# Minibinder design against a phage tail fibre domain protein

Target, a phage tail fibre protein N-terminal domain-containing protein from Bacillota (possibly one domain of it): MSYQVTTLQARKDMAKARIGQIALPRITHIAFGTGGHAPGDVLTPVKPSETATALEQEVARYPIASATLINDTTVQYKVVIPKGTLNGVVLTEQALIDQNGKVVAIKTFGAKKKEPEDEFTFTWDEDF

Starting minibinder, 85 residues: GEEVEIEVRVDYVDERGRRVRKVYYLPDPNAPPRGIPAQFAAPLAEALAALAAAPPGSADRRQIFPDPDDDGLPDLPLTVRRRRQ

A model of the two together, with the target as the first chain:
């Protein structure tokens, strides 16, 4: 139904953070796009490459509305796509974006069409 | 008084692989939902609280896409719609 990968560049940053070379970059946005599906079939998600550095067809980014530890090892992020934005856009992919603009993780999912009257809320549980 | 009706739609696949679609009507955002599957309880409570606190001009229809547990994202959202006049 959906696919998710943690990117290689995120894994490299995690390794550097483990040895104190950098601080672990904070997640600041969730990006959305219209790619990540079988050609001509928005209902069939395709697993993203772990080496990806971008969504296939990014159309927007939204700031994290909340970030909460829901247990000792899981951060729950929420973002809101407001009423009146992305009208008529068929969303099929999303990504966690860190404070340095890097794509940390990508999800692909079956089509979700945004209509003008809709407010969308997406939840992303990042497991550690 | 003001007439308020909250429409809640759930759409999911049950443990036997059957698609289940249910619509619930609540008199207001503070009314406890009945018969809603447990997996929707937390996201629905959050959506109802947000709707109760929403300023004028807020979206009439809210779609909530919870992160799936083990097997992917749900195909369809939990939909909450206010029909206030």
């Amino acid at each position: 139904m959906s696919y998710q990968v943690t990117t290689l560049q995120a894994r490299k940053d995690m390794a550097k953070a483990r040895i104190g070379q950098i601080a672990l970059p904070r997640i600041t946005h969730i990006a959305f796009g219209t790619g990540g599906h079988a050609p001509g079939d928005v209902l069939t998600p395709v697993k993203p490459s772990e080496t990806a550095t971008a969504l296939e067809q990014e159309v927007a980014r939204y700031p994290i509305a909340s970030a909460t530890l829901i247990n000792d090892t899981t951060v729950q992020y929420k973002v809101v796509i407001p009423k009146g934005t992305l009208n008529g856009v068929v969303l099929t992919e999303q990504a966690l974006i860190d404070q340095n603009g890097k794509v940390v993780a990508i999800k692909t999912f079956g089509a979700k069409k945004k209509e003008p009257e809709d407010e969308f809320t997406f939840t992303w549980d990042e497991d550690f | 008084g003001e007439e308020v009706e909250i429409e809640v739609r759930v759409d999911y696949v049950d443990e036997r692989g059957r698609r289940v679609r249910k619509v619930y009507y609540l008199p207001d955002p503070n009314a406890p939902p009945r018969g809603i599957p447990a997996q929707f309880a937390a996201p629905l409570a959050e959506a109802l609280a947000a709707l109760a606190a929403a300023p004028p001009g807020s979206a009439d229809r809210r779609q909530i896409f919870p992160d799936p547990d083990d097997d992917g994202l749900p195909d369809l959202p939990l939909t909450v719609r206010r029909r206030r006049q």

The site centred on the target strand running from D118 to D125. In the starting design, the binder's third strand paired with it through backbone hydrogen bonds from R61, Q63 and F65, while binder E46 and D67 formed salt bridges with target K78 and K107 respectively.

Nothing here was measured; both the structures and the outcomes are computed predictions. In each trial, a script mutated the current lead, meaning the best binder design up to that point.

## The paired strand and its flanks

Trial 1, I36→L + A38→E + D67→N, gave a poorer predicted binder and was dropped. Binder positions 36 and 38 had made no steady contact, whereas D67, in the loop after the third strand, had paired with target K107 and rested against W124 and D125. Losing its charge may have mattered, but the variant could not be placed reliably on the target, so the cause remained open.

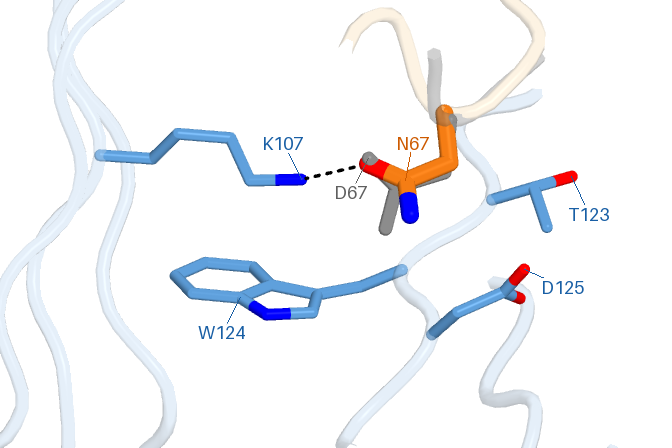
D67→N, with the old side chain in gray, the new one in orange, and target K107, T123, W124 and D125 in blue. Each close-up shows one of several predicted models, with close polar atoms joined by dashes; the text goes by what most predictions agree on, which may be fewer bonds.

With D60→T + R62→Y, trial 2 produced a better predicted binder, which became the current lead. Just before the strand, binder D60 had grazed target E117, and T60 settled against target K83 instead. Binder Y62 lay against target E119 as the arginine had, without the salt bridge. Removing an acid from beside E117 may have helped, as may the broad tyrosine ring, but neither was tested alone.

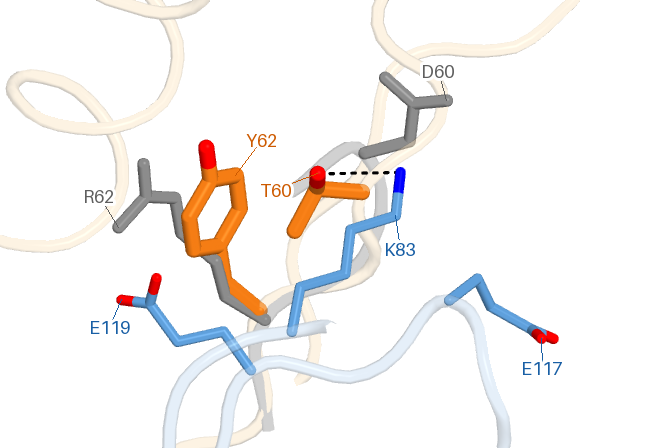
D60→T + R62→Y, with target K83, E117 and E119.

Trial 3 made A59→K + F65→A + D75→E, and the variant was expected to be a weaker binder, so it was set aside. It adopted a different pose, in which none of these positions held a steady contact. Binder A59 and D75 had been marginal loop contacts, but F65 had nestled against target K112, F120 and F122. Alanine cannot fill the space of a ring, making that mutation the likeliest cause.

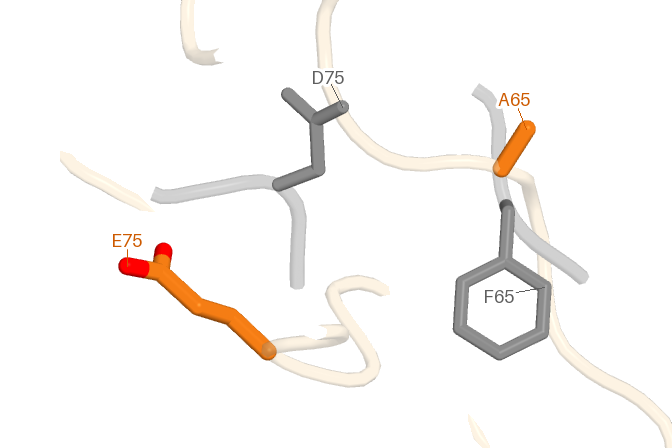
F65→A + D75→E, with the old binder laid onto the new pose.

E46→D + Q63→L + F65→Y + L73→A, in trial 4, yielded a poorer predicted binder that was not kept. On the binder's first helix, D46 retained the salt bridge to target K78. Binder Y65 kept the contacts of F65, and loop position 73 still only brushed target M1. Leucine at 63, however, could not supply glutamine's hydrogen bond to target D118, and binder R61 lost its packing and salt bridge with target E117. These losses at the acidic end of the site may explain the result.

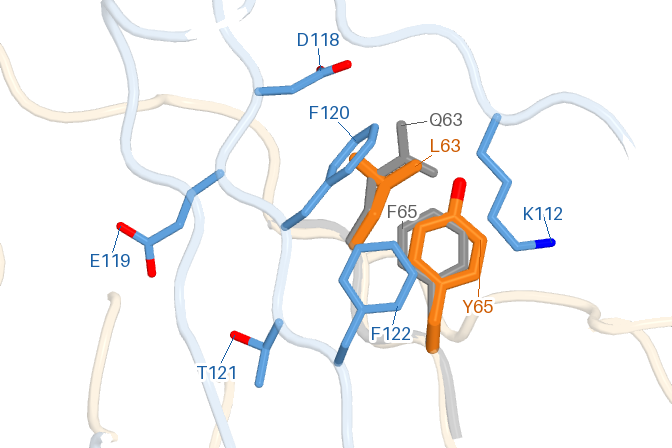
F65→Y + Q63→L, with target K112 and D118 through F122.

Trial 5 combined Y62→R + I64→F, gave a far poorer predicted binder, and left the current lead in place. These strand residues had rested on target E119 and T121, and the variant had no reliable pose. Returning to arginine may have undone part of the gain from trial 2, or phenylalanine may have been too bulky beside T121.

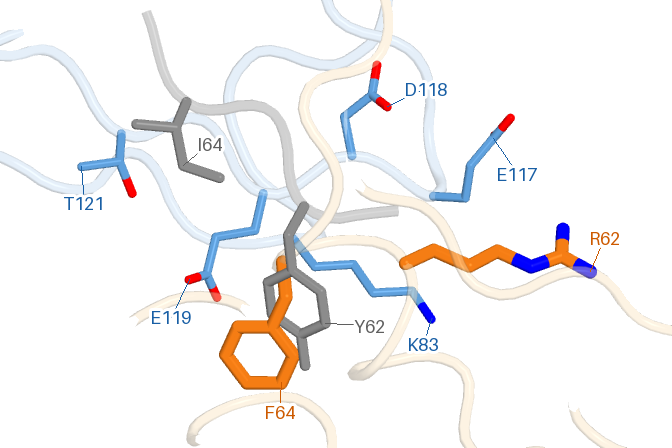
Y62→R + I64→F laid onto the earlier design's pose, with target K83, E117, D118, E119 and T121.

## The loops at either end of the strand

After D69→R + L73→A in trial 6, the design was expected to be a stronger binder, and both mutations were carried forward. Binder D69, in the loop after the strand, had lacked a steady partner, whereas R69 formed a salt bridge with target D125. Binder F65 also gained a hydrogen bond from its backbone to target T123. Since position 73 remained at the fringe of target M1, the more plausible contributor was the positive charge near an acidic stretch of the target.

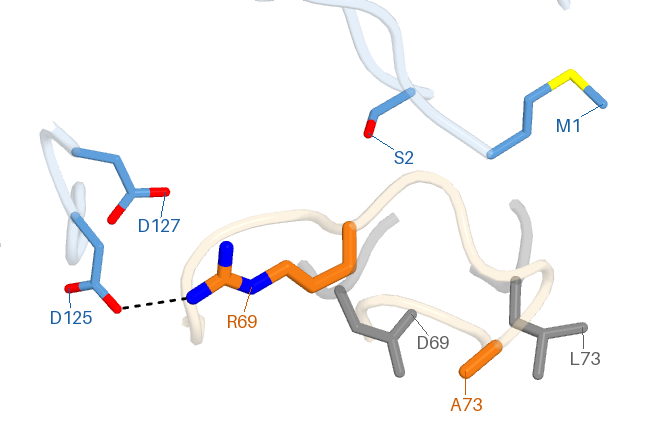
D69→R + L73→A, with target M1, S2, D125 and D127.

Trial 7, Q63→V + F65→Y + P66→T + D67→N, resulted in a much poorer predicted binder and was discarded. Binder V63 lost the side-chain hydrogen bond to target D118. Binder N67 gained backbone bonding to target T123, but its salt bridge with K107 became a hydrogen bond. Positions 65 and 66 kept their target neighbours. As in trial 4, the strands stayed paired, suggesting that backbone pairing needed support from suitable side chains.

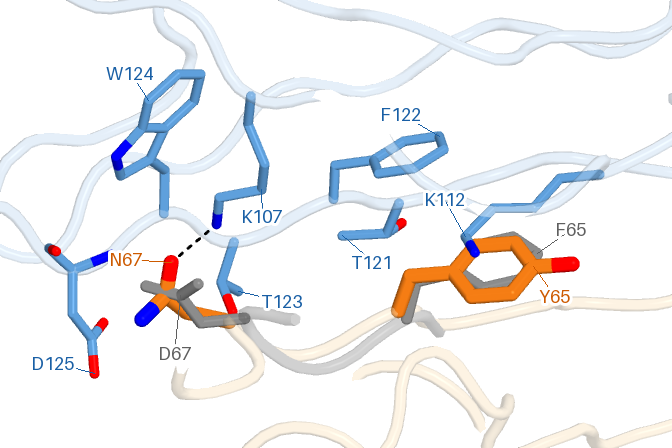
F65→Y + D67→N, with target K107, K112 and T121 through D125.

In trial 8, V8→I + A59→D + I64→T + P66→M made a better predicted binder, which took over as the current lead. Binder A59 had only skimmed target K83 and E117, while D59 formed a salt bridge with K83. Binder T64 still rested on target T121, M66 hardly reached T123, and I8 made no steady contact. The new charge pair was the clearest candidate for the gain, though it was not isolated.

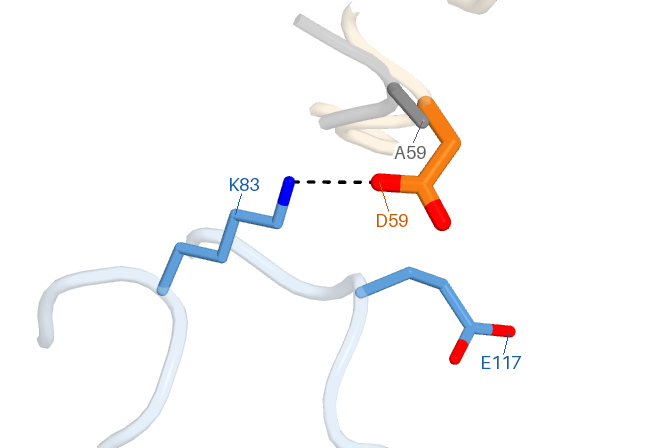
A59→D, with target K83 and E117.

The trial 9 variant, M66→W + R69→K, was expected to be a much weaker binder and went no further. Binder W66, like the methionine, only grazed target T123. Binder R69 had by then just a glancing contact with target D127, and K69 had no steady one. Binder T64 also lost its packing on target T121. The bulky tryptophan may have disturbed the strand, but these small changes did not explain so large a drop.

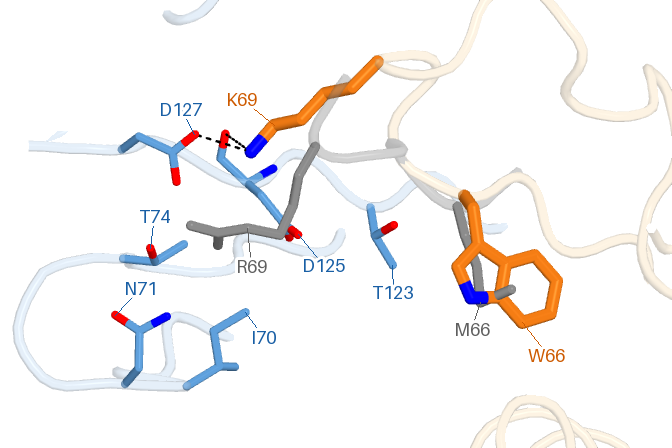
M66→W + R69→K, with target I70, N71, T74, T123, D125 and D127.

R61→L + A73→E made trial 10 a far poorer predicted binder, and the current lead stood. Binder R61 had formed backbone hydrogen bonds with target E117 and E119 and a salt bridge with D118. The variant sat differently on the target, with L61 disengaged, and position 73 had no steady contact before or after. Leucine offers nothing to pair with an acid, so losing the arginine probably loosened this end of the strand.

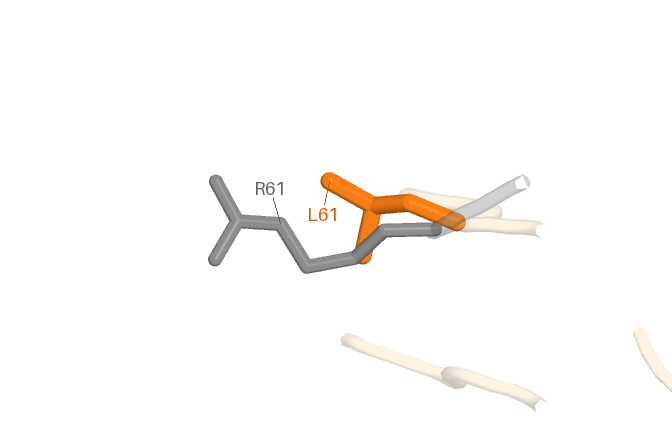
R61→L, with the old binder laid onto the new pose.

Trial 11 introduced Y62→L + D67→N + R69→E + P74→V; the design was expected to be a much weaker binder and was dropped. Binder L62 still lay on target E119, but N67 lost the salt bridge to K107 and the packing on W124. Binder E69 made a backbone hydrogen bond to target S2, and V74 lost a faint contact with M1. Elsewhere, binder D59 traded its salt bridge with target K83 for a backbone hydrogen bond and approached the like-charged E117. Poorer charge matching at both ends of the strand plausibly outweighed the new contacts.

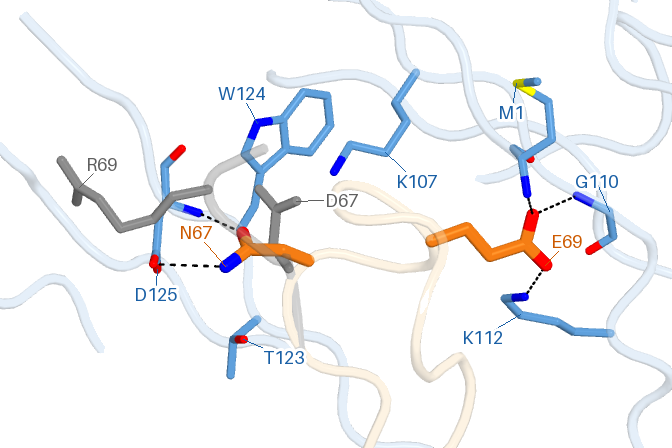
D67→N + R69→E, with target residues including K107, T123, W124 and D125.

## The periphery and the target's N-terminus

P77→Q alone, in trial 12, gave a better predicted binder and was kept. This position in the binder's fourth strand made no steady target contact with either side chain. However, binder R69 regained its salt bridge with target D125, and binder D71 came to rest on target Y3. The effect appeared indirect: proline restricts the backbone, and replacing it may have let the preceding loop fit more closely.

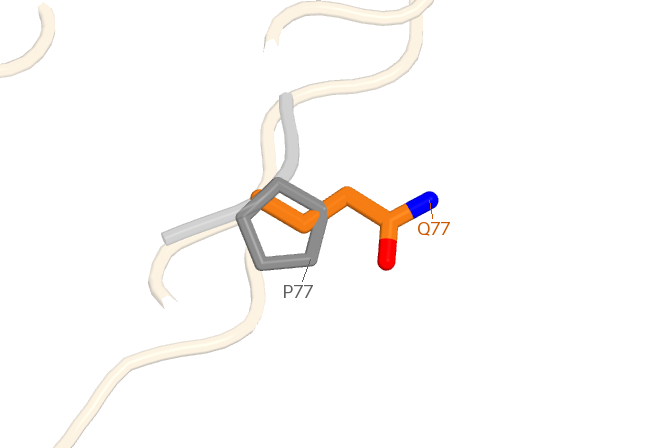
P77→Q, with no target residue near enough to be drawn.

Trial 13, P68→S, was about as good a predicted binder as the current lead, which therefore kept its proline. Either residue at this loop position only brushed target S2. Neighbouring binder D67 gained a hydrogen bond to target Q4 and lost one to T123, and it shed both its packing and its like-charge contact with D125. These changes may have cancelled out.

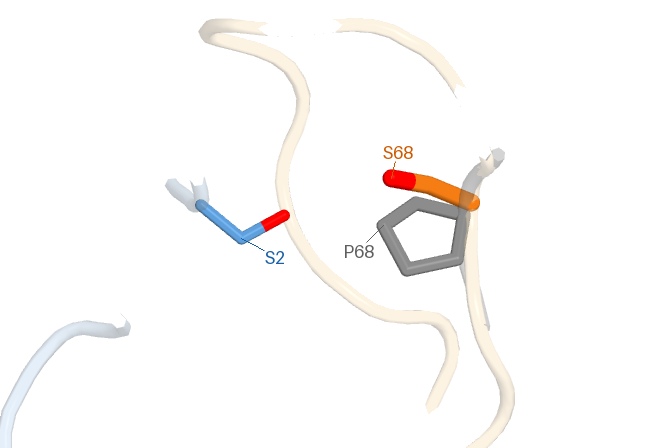
P68→S, with target S2.

With F65→S + R69→E + D71→E + P74→I, trial 14 was expected to be a far weaker binder and was not carried forward. The pose changed, leaving all the mutated positions without steady contacts. Binder F65 had supplied aromatic packing, R69 had paired with target D125 and D127, and D71 had engaged target Y3, Q4 and K47; binder P74 had been marginal. The result echoed the removal of the ring in trial 3, although repulsion between E69 and the target's acids could also have contributed.

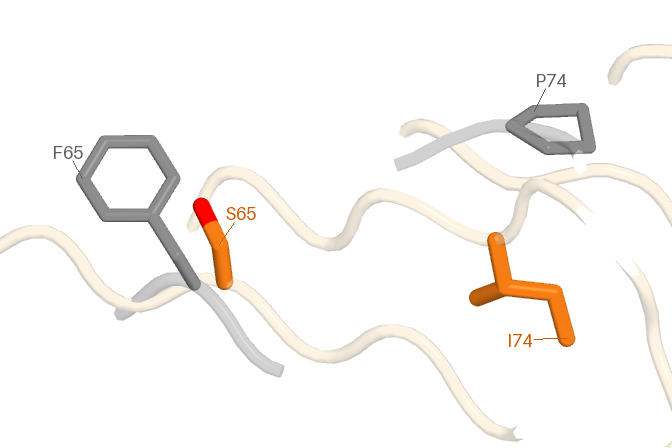
F65→S + P74→I, with the old binder laid onto the new pose.

Trial 15 paired T60→P + Y62→R and gave a much poorer predicted binder, so the current lead was unchanged. Binder T60 had leaned on target K83 and hydrogen-bonded to it, and Y62 had covered target E119. No dependable pose emerged, as in trial 5, which also restored R62. The starting design had docked with that arginine, however, so proline's rigidity and lack of a hydroxyl may have shared responsibility.

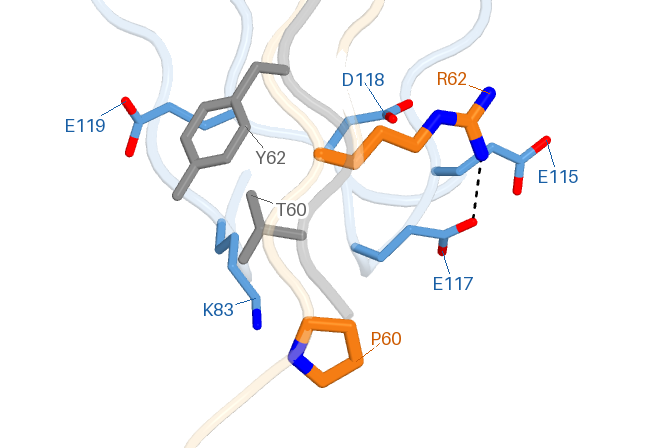
Y62→R + T60→P, with target K83, E115, E117, D118 and E119.

In trial 16, V4→E + A38→E + A73→F produced a better predicted binder, which became the current lead. Binder E4 and E38 made no steady target contact, and F73 kept the backbone pairing that A73 had made with target S2. Nearby, binder P68 gained packing on S2 and binder D75 a hydrogen bond to it, while D67 and R69 lost packing on target D125. The loop may have settled toward the target's N-terminus, but no single mutation could be credited.

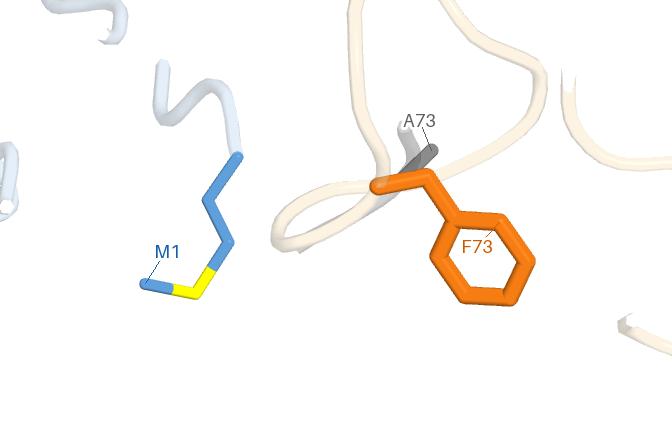
A73→F, with target M1.

## The whole interface

The trial 16 design was the best overall, a far better predicted binder than the start, with a confidently modelled interface. It accumulated the mutations of trials 2, 6, 8, 12 and 16.

Final sequence: GEEEEIEIRVDYVDERGRRVRKVYYLPDPNAPPRGIPEQFAAPLAEALAALAAAPPGSDTRYQTFMDPRDDGFPDLQLTVRRRRQ

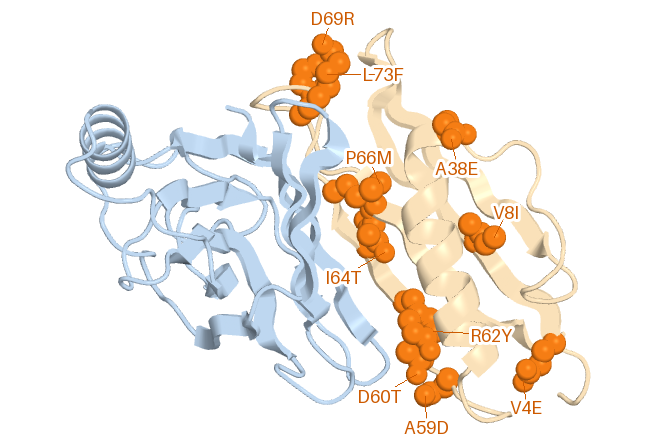
The final complex, with the target in pale blue, the binder in pale orange, and side chains that differ from the start as orange spheres.

The predictions favored a binder strand paired with target E117 through T123, carrying arginine at 61 and a hydrogen-bonding glutamine at 63 for target D118, tyrosine at 62 over E119, and phenylalanine at 65 against K112, F120 and F122. Around it, they favored acids facing lysines: binder E46 with target K78, D59 with K83, D67 with K107, D71 with K47, and D75 with K107 and K112. Binder T60 added a hydrogen bond to target K83, and the backbone at binder 72 and 73 paired with target S2. Arginine at 69 accompanied a gain, and glutamine was preferred to proline at 77.

The predictions argued against small residues at 65, aliphatic ones at 61 or 63, arginine at 62, a neutral residue at 67 and glutamate at 69. Each of these came bundled with other mutations, so the warnings remain inferences.